Designing a minibinder against RemB

A tryptophan sits in a loop of RemB, an extracellular matrix regulator from Bacillus. With a neighbouring proline and a phenylalanine on the preceding helix, it offers a nonpolar surface to a 75-residue minibinder.

Target sequence: MYISIGGDQVVKAKDLLAVLDCQTVKNSSSVQEFLGKWPVKPIQIGTDTCKSIVVTANHIYFSPLSSSTLIKRSKRGPLYD

Starting binder: GPSPYELYLYGEKDLSDDRVALILVQRNRKTGEFDVLPLKAPKKRVIVVRLGDAPPDDRFDAETRAEARRVAAEL

Every structure here is predicted, and every binding outcome is inferred from those models, not measured.

At the start, binder Tyr5, Leu7 and Gln26 gather around that tryptophan, target Trp38, while binder Leu24, Leu37 and Leu39 meet target Phe34. Binder Arg45, Ile47 and Val49 form backbone hydrogen bonds along a target strand, with Asp21, Val19 and Leu17 respectively. Each candidate is made from the best design so far, called the template, and compared with it.

The first candidate changes binder Tyr5 to Asn and Leu39 to Glu. Predicted binding is far weaker. In the template, Tyr5 rests on target Trp38 and Pro39, and Leu39 on target Leu20, Val31 and Phe34. The candidate cannot be placed reliably, so its contacts are unknown. Polar groups probably suit these oily patches poorly, though neither change is tested alone.

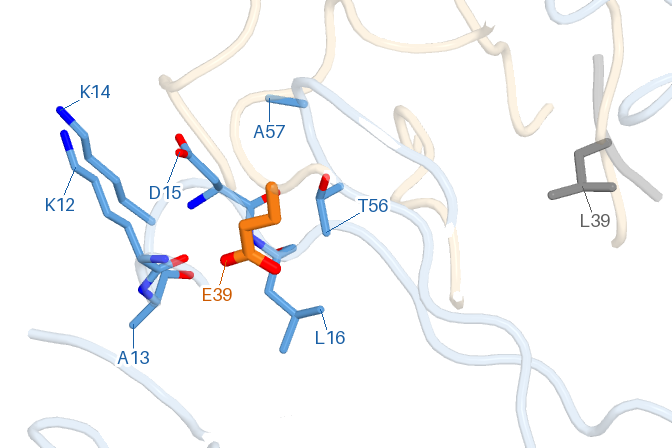
Binder Leu39 to Glu, overlaid on the template's pose, with the old side chain gray, the new one orange, and target Lys12 through Leu16, Thr56 and Ala57 blue. Dashes in these pictures mark polar contacts in a single prediction; the description keeps to bonds found in a majority of the models.

Changing binder Leu24 to Phe increases predicted affinity. From the second strand, leucine reaches only target Phe34, whereas the ring also meets Leu17 and Val55, apparently filling a nonpolar hollow more completely. This candidate becomes the template.

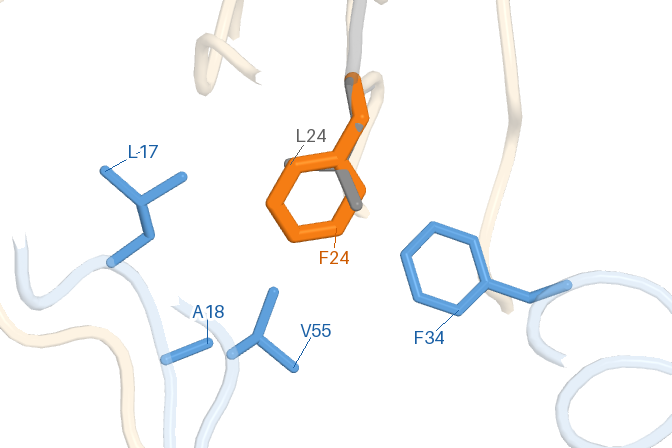
Binder Leu24 to Phe, with target Leu17, Ala18, Phe34 and Val55.

With binder Leu22 to Tyr and Arg45 to Gln, computed binding goes down. Leu22 grazes target Ala18, while tyrosine finds no lasting partner. In the loop, Gln45 still touches target Thr24 but loses arginine's salt bridge and backbone hydrogen bond to Asp21. Binder Phe24 also parts from target Val55. Any of these losses could contribute, and both changes are dropped.

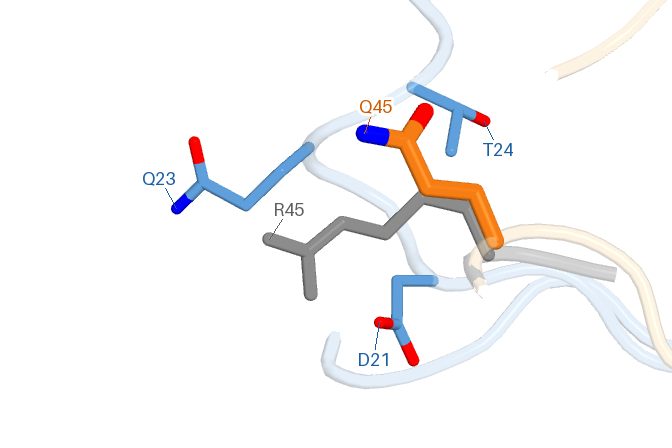
Binder Arg45 to Gln, beside target Asp21, Gln23 and Thr24.

Binder Tyr8 to Phe leaves predicted binding about the same. Either ring, on the first strand, only brushes target Leu17, so the hydroxyl seems to add little. The template keeps tyrosine.

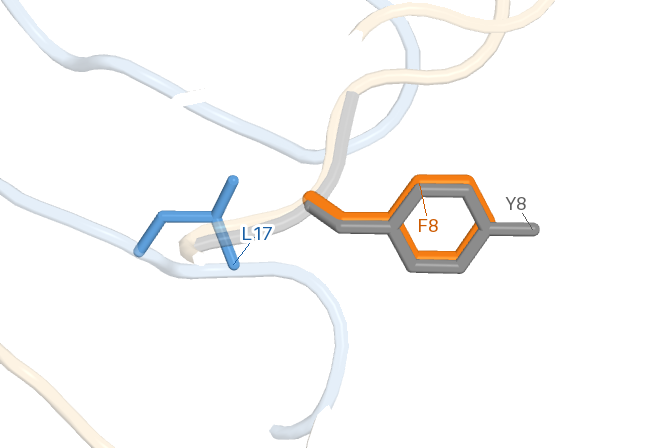
Binder Tyr8 to Phe, near target Leu17.

Next comes binder Arg45 to Tyr, and predicted affinity holds steady. Tyrosine gives up the salt bridge to target Asp21 but keeps the backbone bond and lies against Asp21, Gln23 and Thr24. Nearby, binder Val48 gains contact with target Val19 and Ile71, while binder Val49 loses target Leu16. The salt bridge appears replaceable, but without a gain Arg45 stays.

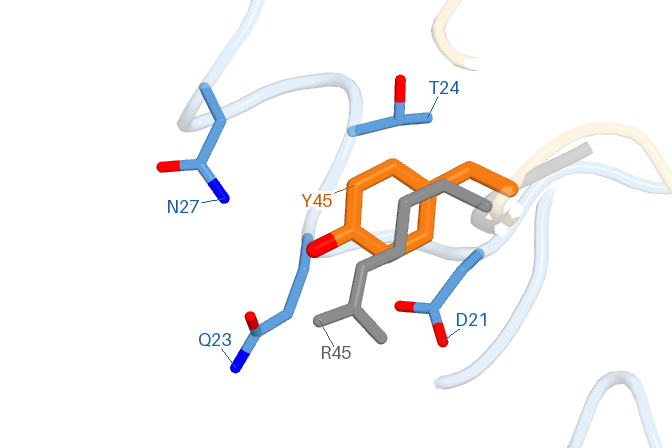
Binder Arg45 to Tyr, with target Asp21, Gln23, Thr24 and Asn27.

A candidate changing binder Leu22 to Trp is predicted to bind worse. Leucine's light touch on target Ala18 gives way to no stable contact. Elsewhere, binder Tyr5 loses target Trp38, and binder Phe24 loses target Val55, as it does in the Tyr22 candidate. A bulky ring on this part of the second strand may disturb the surrounding fit, and Leu22 remains.

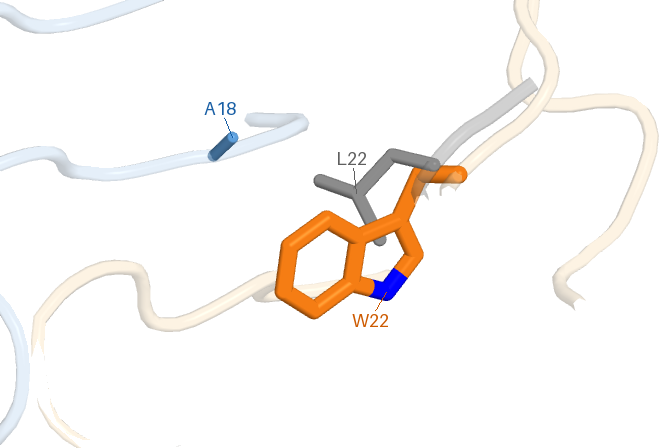
Binder Leu22 to Trp, near target Ala18.

After binder Lys40 to Gln, on the third strand, computed binding is essentially unchanged. Both residues lie against target Ser30 and share a hydrogen bond with it through backbone. Glutamine adds a similar bond to target Ser28 with no evident benefit, and is not adopted.

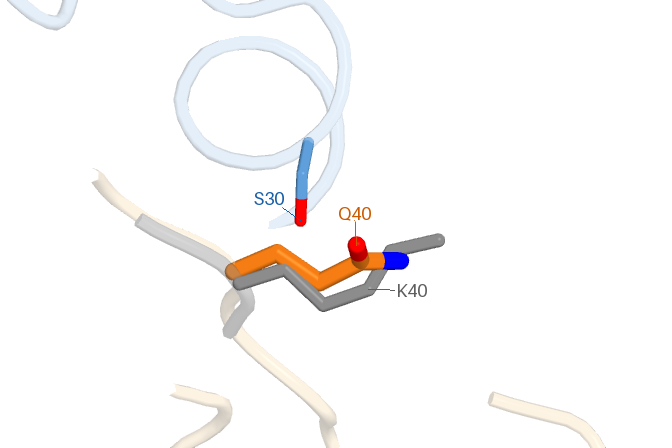
Binder Lys40 to Gln, beside target Ser30.

Changing binder Leu51 to Ala makes little difference to predicted affinity. This loop leucine contacts target Ala13 and Ser74, whereas alanine contacts Lys14. The larger side chain seems dispensable, though the template retains it.

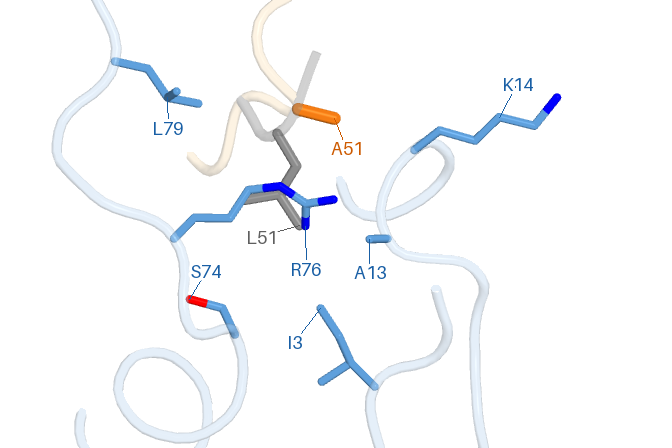
Binder Leu51 to Ala, among target residues including Ala13, Lys14 and Ser74.

Binder Phe24 to Leu is then paired with Leu51 to Pro, and predicted binding is weaker. Leu24 keeps target Phe34 but loses Leu17 and Val55, while Pro51 gives up target Ala13 and Ser74 without a steady replacement. Undoing the earlier gain at position 24 could be enough to explain this, so proline's share is uncertain. Neither change is kept.

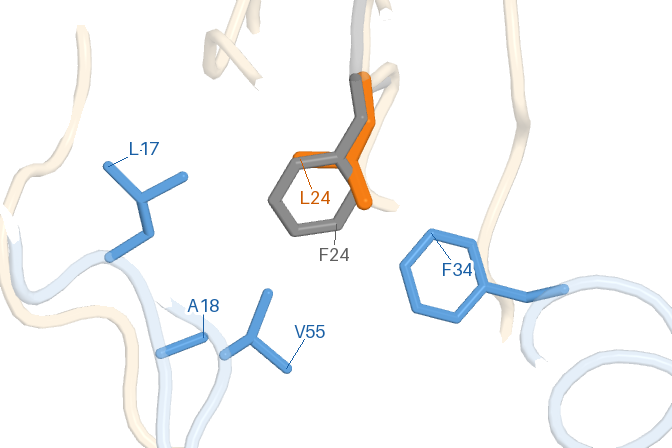
Binder Phe24 to Leu, with target Leu17, Ala18, Phe34 and Val55.

With binder Tyr5 to Trp, computed binding goes up. The larger ring, on the first strand, keeps target Trp38 and Pro39 and extends to Val40. Binder Ser3 and Arg29 lose their hydrogen bonds to target Asn58, which suggests that broader nonpolar contact outweighs those polar links. Trp5 joins Phe24 in the template.

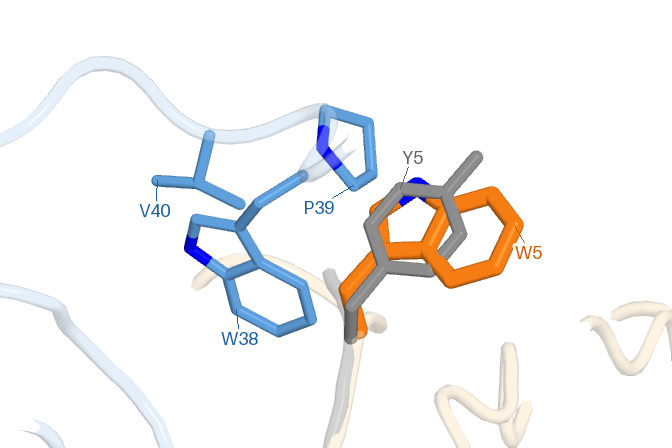
Binder Tyr5 to Trp, with target Trp38, Pro39 and Val40.

When the change is binder Trp5 to Phe, predicted affinity decreases. Like tyrosine, phenylalanine covers target Trp38 and Pro39 but falls short of Val40, and the bonds to Asn58 return without making up the difference. Ring size seems to be what counts, and Trp5 stays.

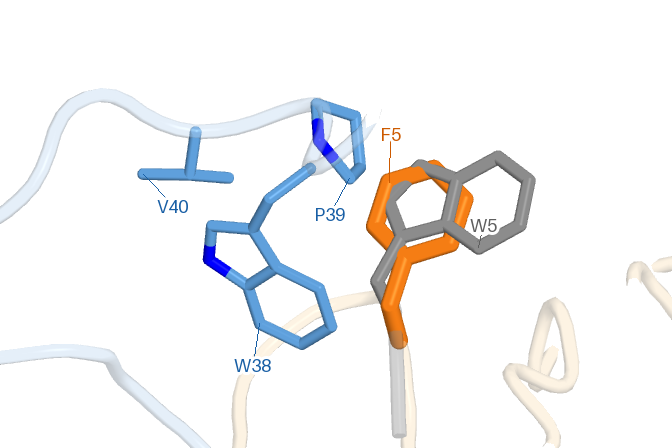
Binder Trp5 to Phe, beside target Trp38, Pro39 and Val40.

Binder Arg45 to Asn gives much the same predicted binding. Asparagine trades the salt bridge with target Asp21 for a hydrogen bond, while preserving the backbone bond and the contact with Thr24. Arginine, tyrosine and asparagine all keep that backbone bond, so it may matter more than charge. The template is unchanged.

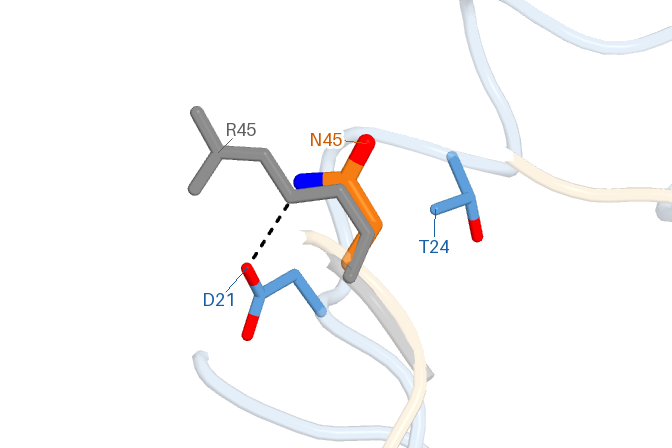
Binder Arg45 to Asn, with target Asp21 and Thr24.

For binder Lys40 to Ser, computed binding stays level. The backbone bond with target Ser30 persists, and another hydrogen bond replaces lysine's packing against it. The exchange appears even, and Lys40 remains.

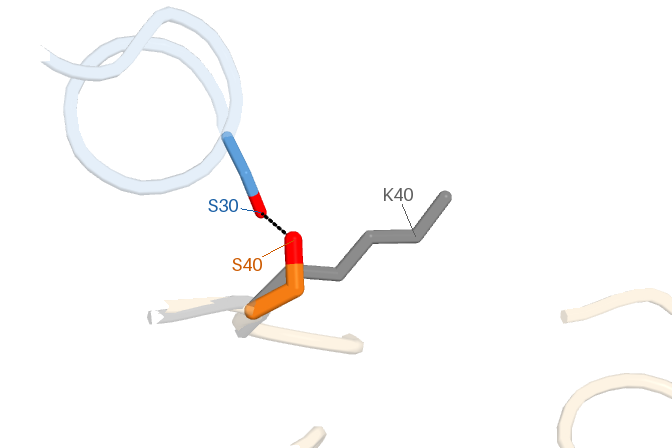
Binder Lys40 to Ser, near target Ser30.

A candidate combining binder Leu39 to Ile and Lys40 to Glu is predicted to bind about as well as the template. Isoleucine meets the same target Leu20, Val31 and Phe34, as befits a similar nonpolar side chain. Glu40 no longer packs against target Ser30 but has backbone bonds with it and Ser28. Binder Leu7 gains target Phe34, while binder Trp5 loses target Val40. Neither change is carried forward.

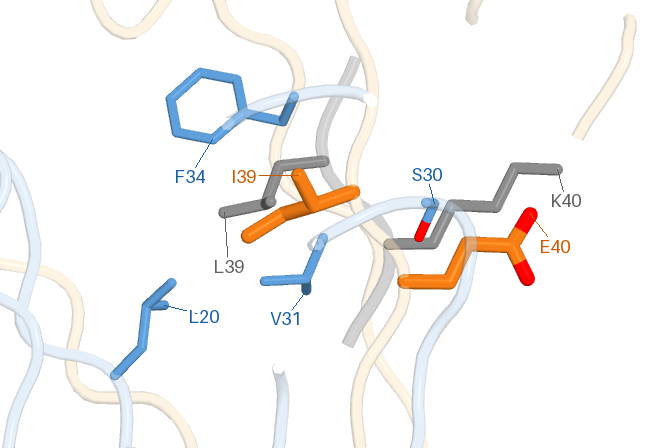
Binder Leu39 to Ile and Lys40 to Glu, with target Leu20, Ser30, Val31 and Phe34.

With binder Trp5 to Tyr and Lys40 to Val, predicted binding is weaker. Tyr5 loses target Val40, although the binder's amino-terminal loop regains bonds to target Asn58 and His59. The new valine keeps only the backbone bond with target Ser30. Earlier single changes make the smaller ring the likelier cause, and the template stands.

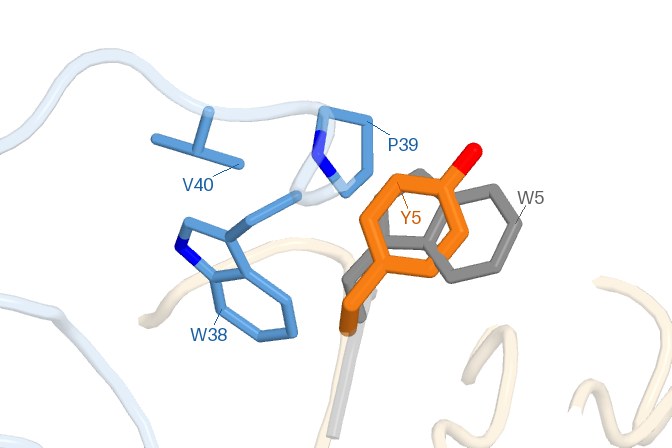
Binder Trp5 to Tyr, with target Trp38, Pro39 and Val40.

Changing binder Glu6 to Arg and Val49 to Ile makes predicted binding stronger. Glu6, on the first strand, only skims target Trp38, Ala57 and Asn58. Arginine forms a salt bridge with target Asp15, lies against Ala57 and hydrogen-bonds to Asn58, so reversing the charge plausibly suits this acidic spot. In the loop, Ile49 keeps valine's contact with target Leu16 and backbone bond to Leu17, and adds Val19. This comparison cannot divide the credit, and both changes enter the template.

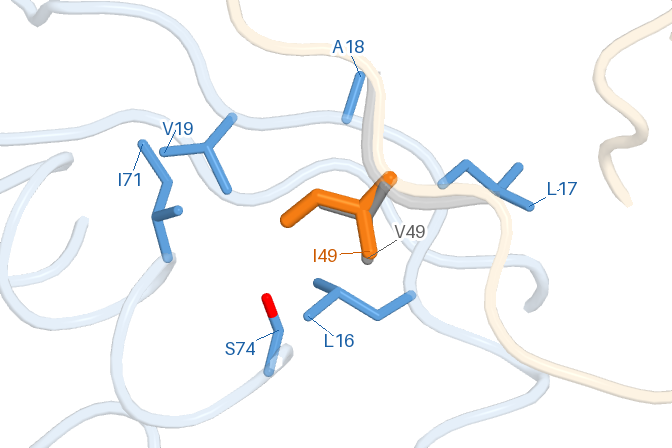
Binder Val49 to Ile, with target Leu16 through Val19, Ile71 and Ser74.

On its own, binder Lys40 to Val has no clear effect on predicted affinity. Here valine keeps both the packing and the backbone bond with target Ser30, and adds a backbone bond with Ser28. This supports attributing the earlier paired loss to position 5. Lys40 is retained.

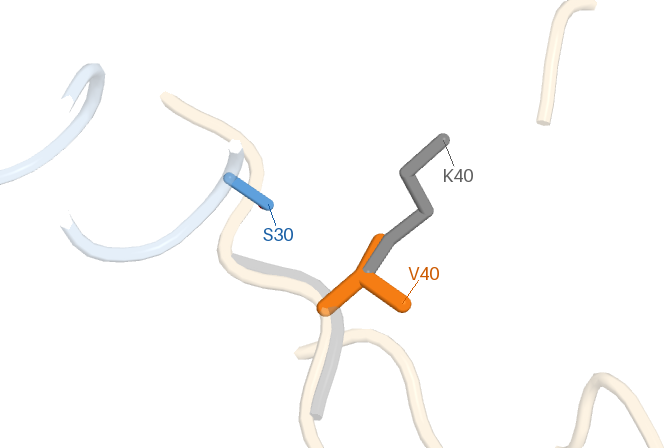
Binder Lys40 to Val, beside target Ser30.

Returning binder Ile49 to Val leaves computed binding about where it is. Contact with target Val19 disappears, while those with Leu16 and Leu17 survive. Since this candidate still carries Arg6, arginine probably supplies most of that pair's gain. The template keeps Ile49.

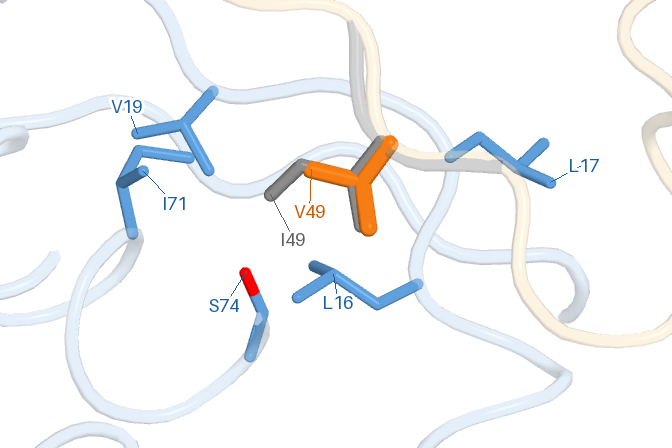
Binder Ile49 to Val, with target Leu16, Leu17, Val19, Ile71 and Ser74.

The best design overall carries Tyr5 to Trp, Glu6 to Arg, Leu24 to Phe and Val49 to Ile. Its predicted binding is far stronger than the starting design's, and its interface is modelled with confidence.

Final binder: GPSPWRLYLYGEKDLSDDRVALIFVQRNRKTGEFDVLPLKAPKKRVIVIRLGDAPPDDRFDAETRAEARRVAAEL

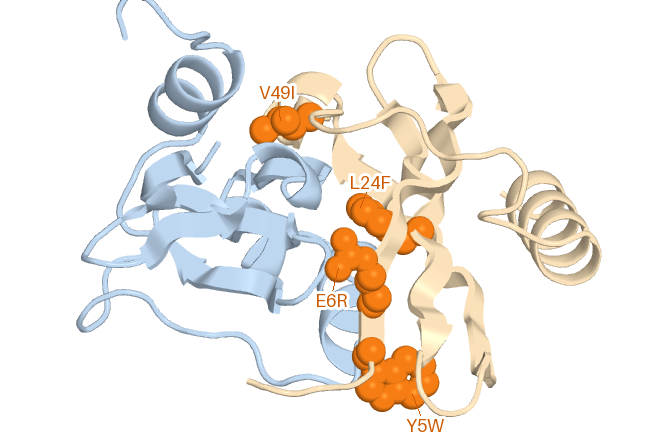
The final complex, with RemB pale blue, the binder pale orange, and side chains that differ from the start as orange spheres.

Against RemB, the predictions favor broad nonpolar contact beside a paired strand. On the binder, that means tryptophan at position 5 to span target Trp38, Pro39 and Val40, and phenylalanine at 24 to reach target Leu17, Phe34 and Val55. Arginine at binder position 6 complements target Asp15, and leucine or isoleucine at 39 covers target Leu20, Val31 and Phe34. Binder positions 45, 47 and 49 supply backbone bonds along the target strand. Binder Leu7, Leu37, Val46 and Ile47 add nonpolar packing, though alternatives there are untested.

The models leave room for variation at binder positions 8 and 40, and at 45 while its backbone bond holds. They also accept valine or isoleucine at 49 and leucine or alanine at 51. They disfavor bulky rings at 22, smaller side chains at 5 and 24, and above all the combination of a small polar residue at 5 with a negative charge at 39.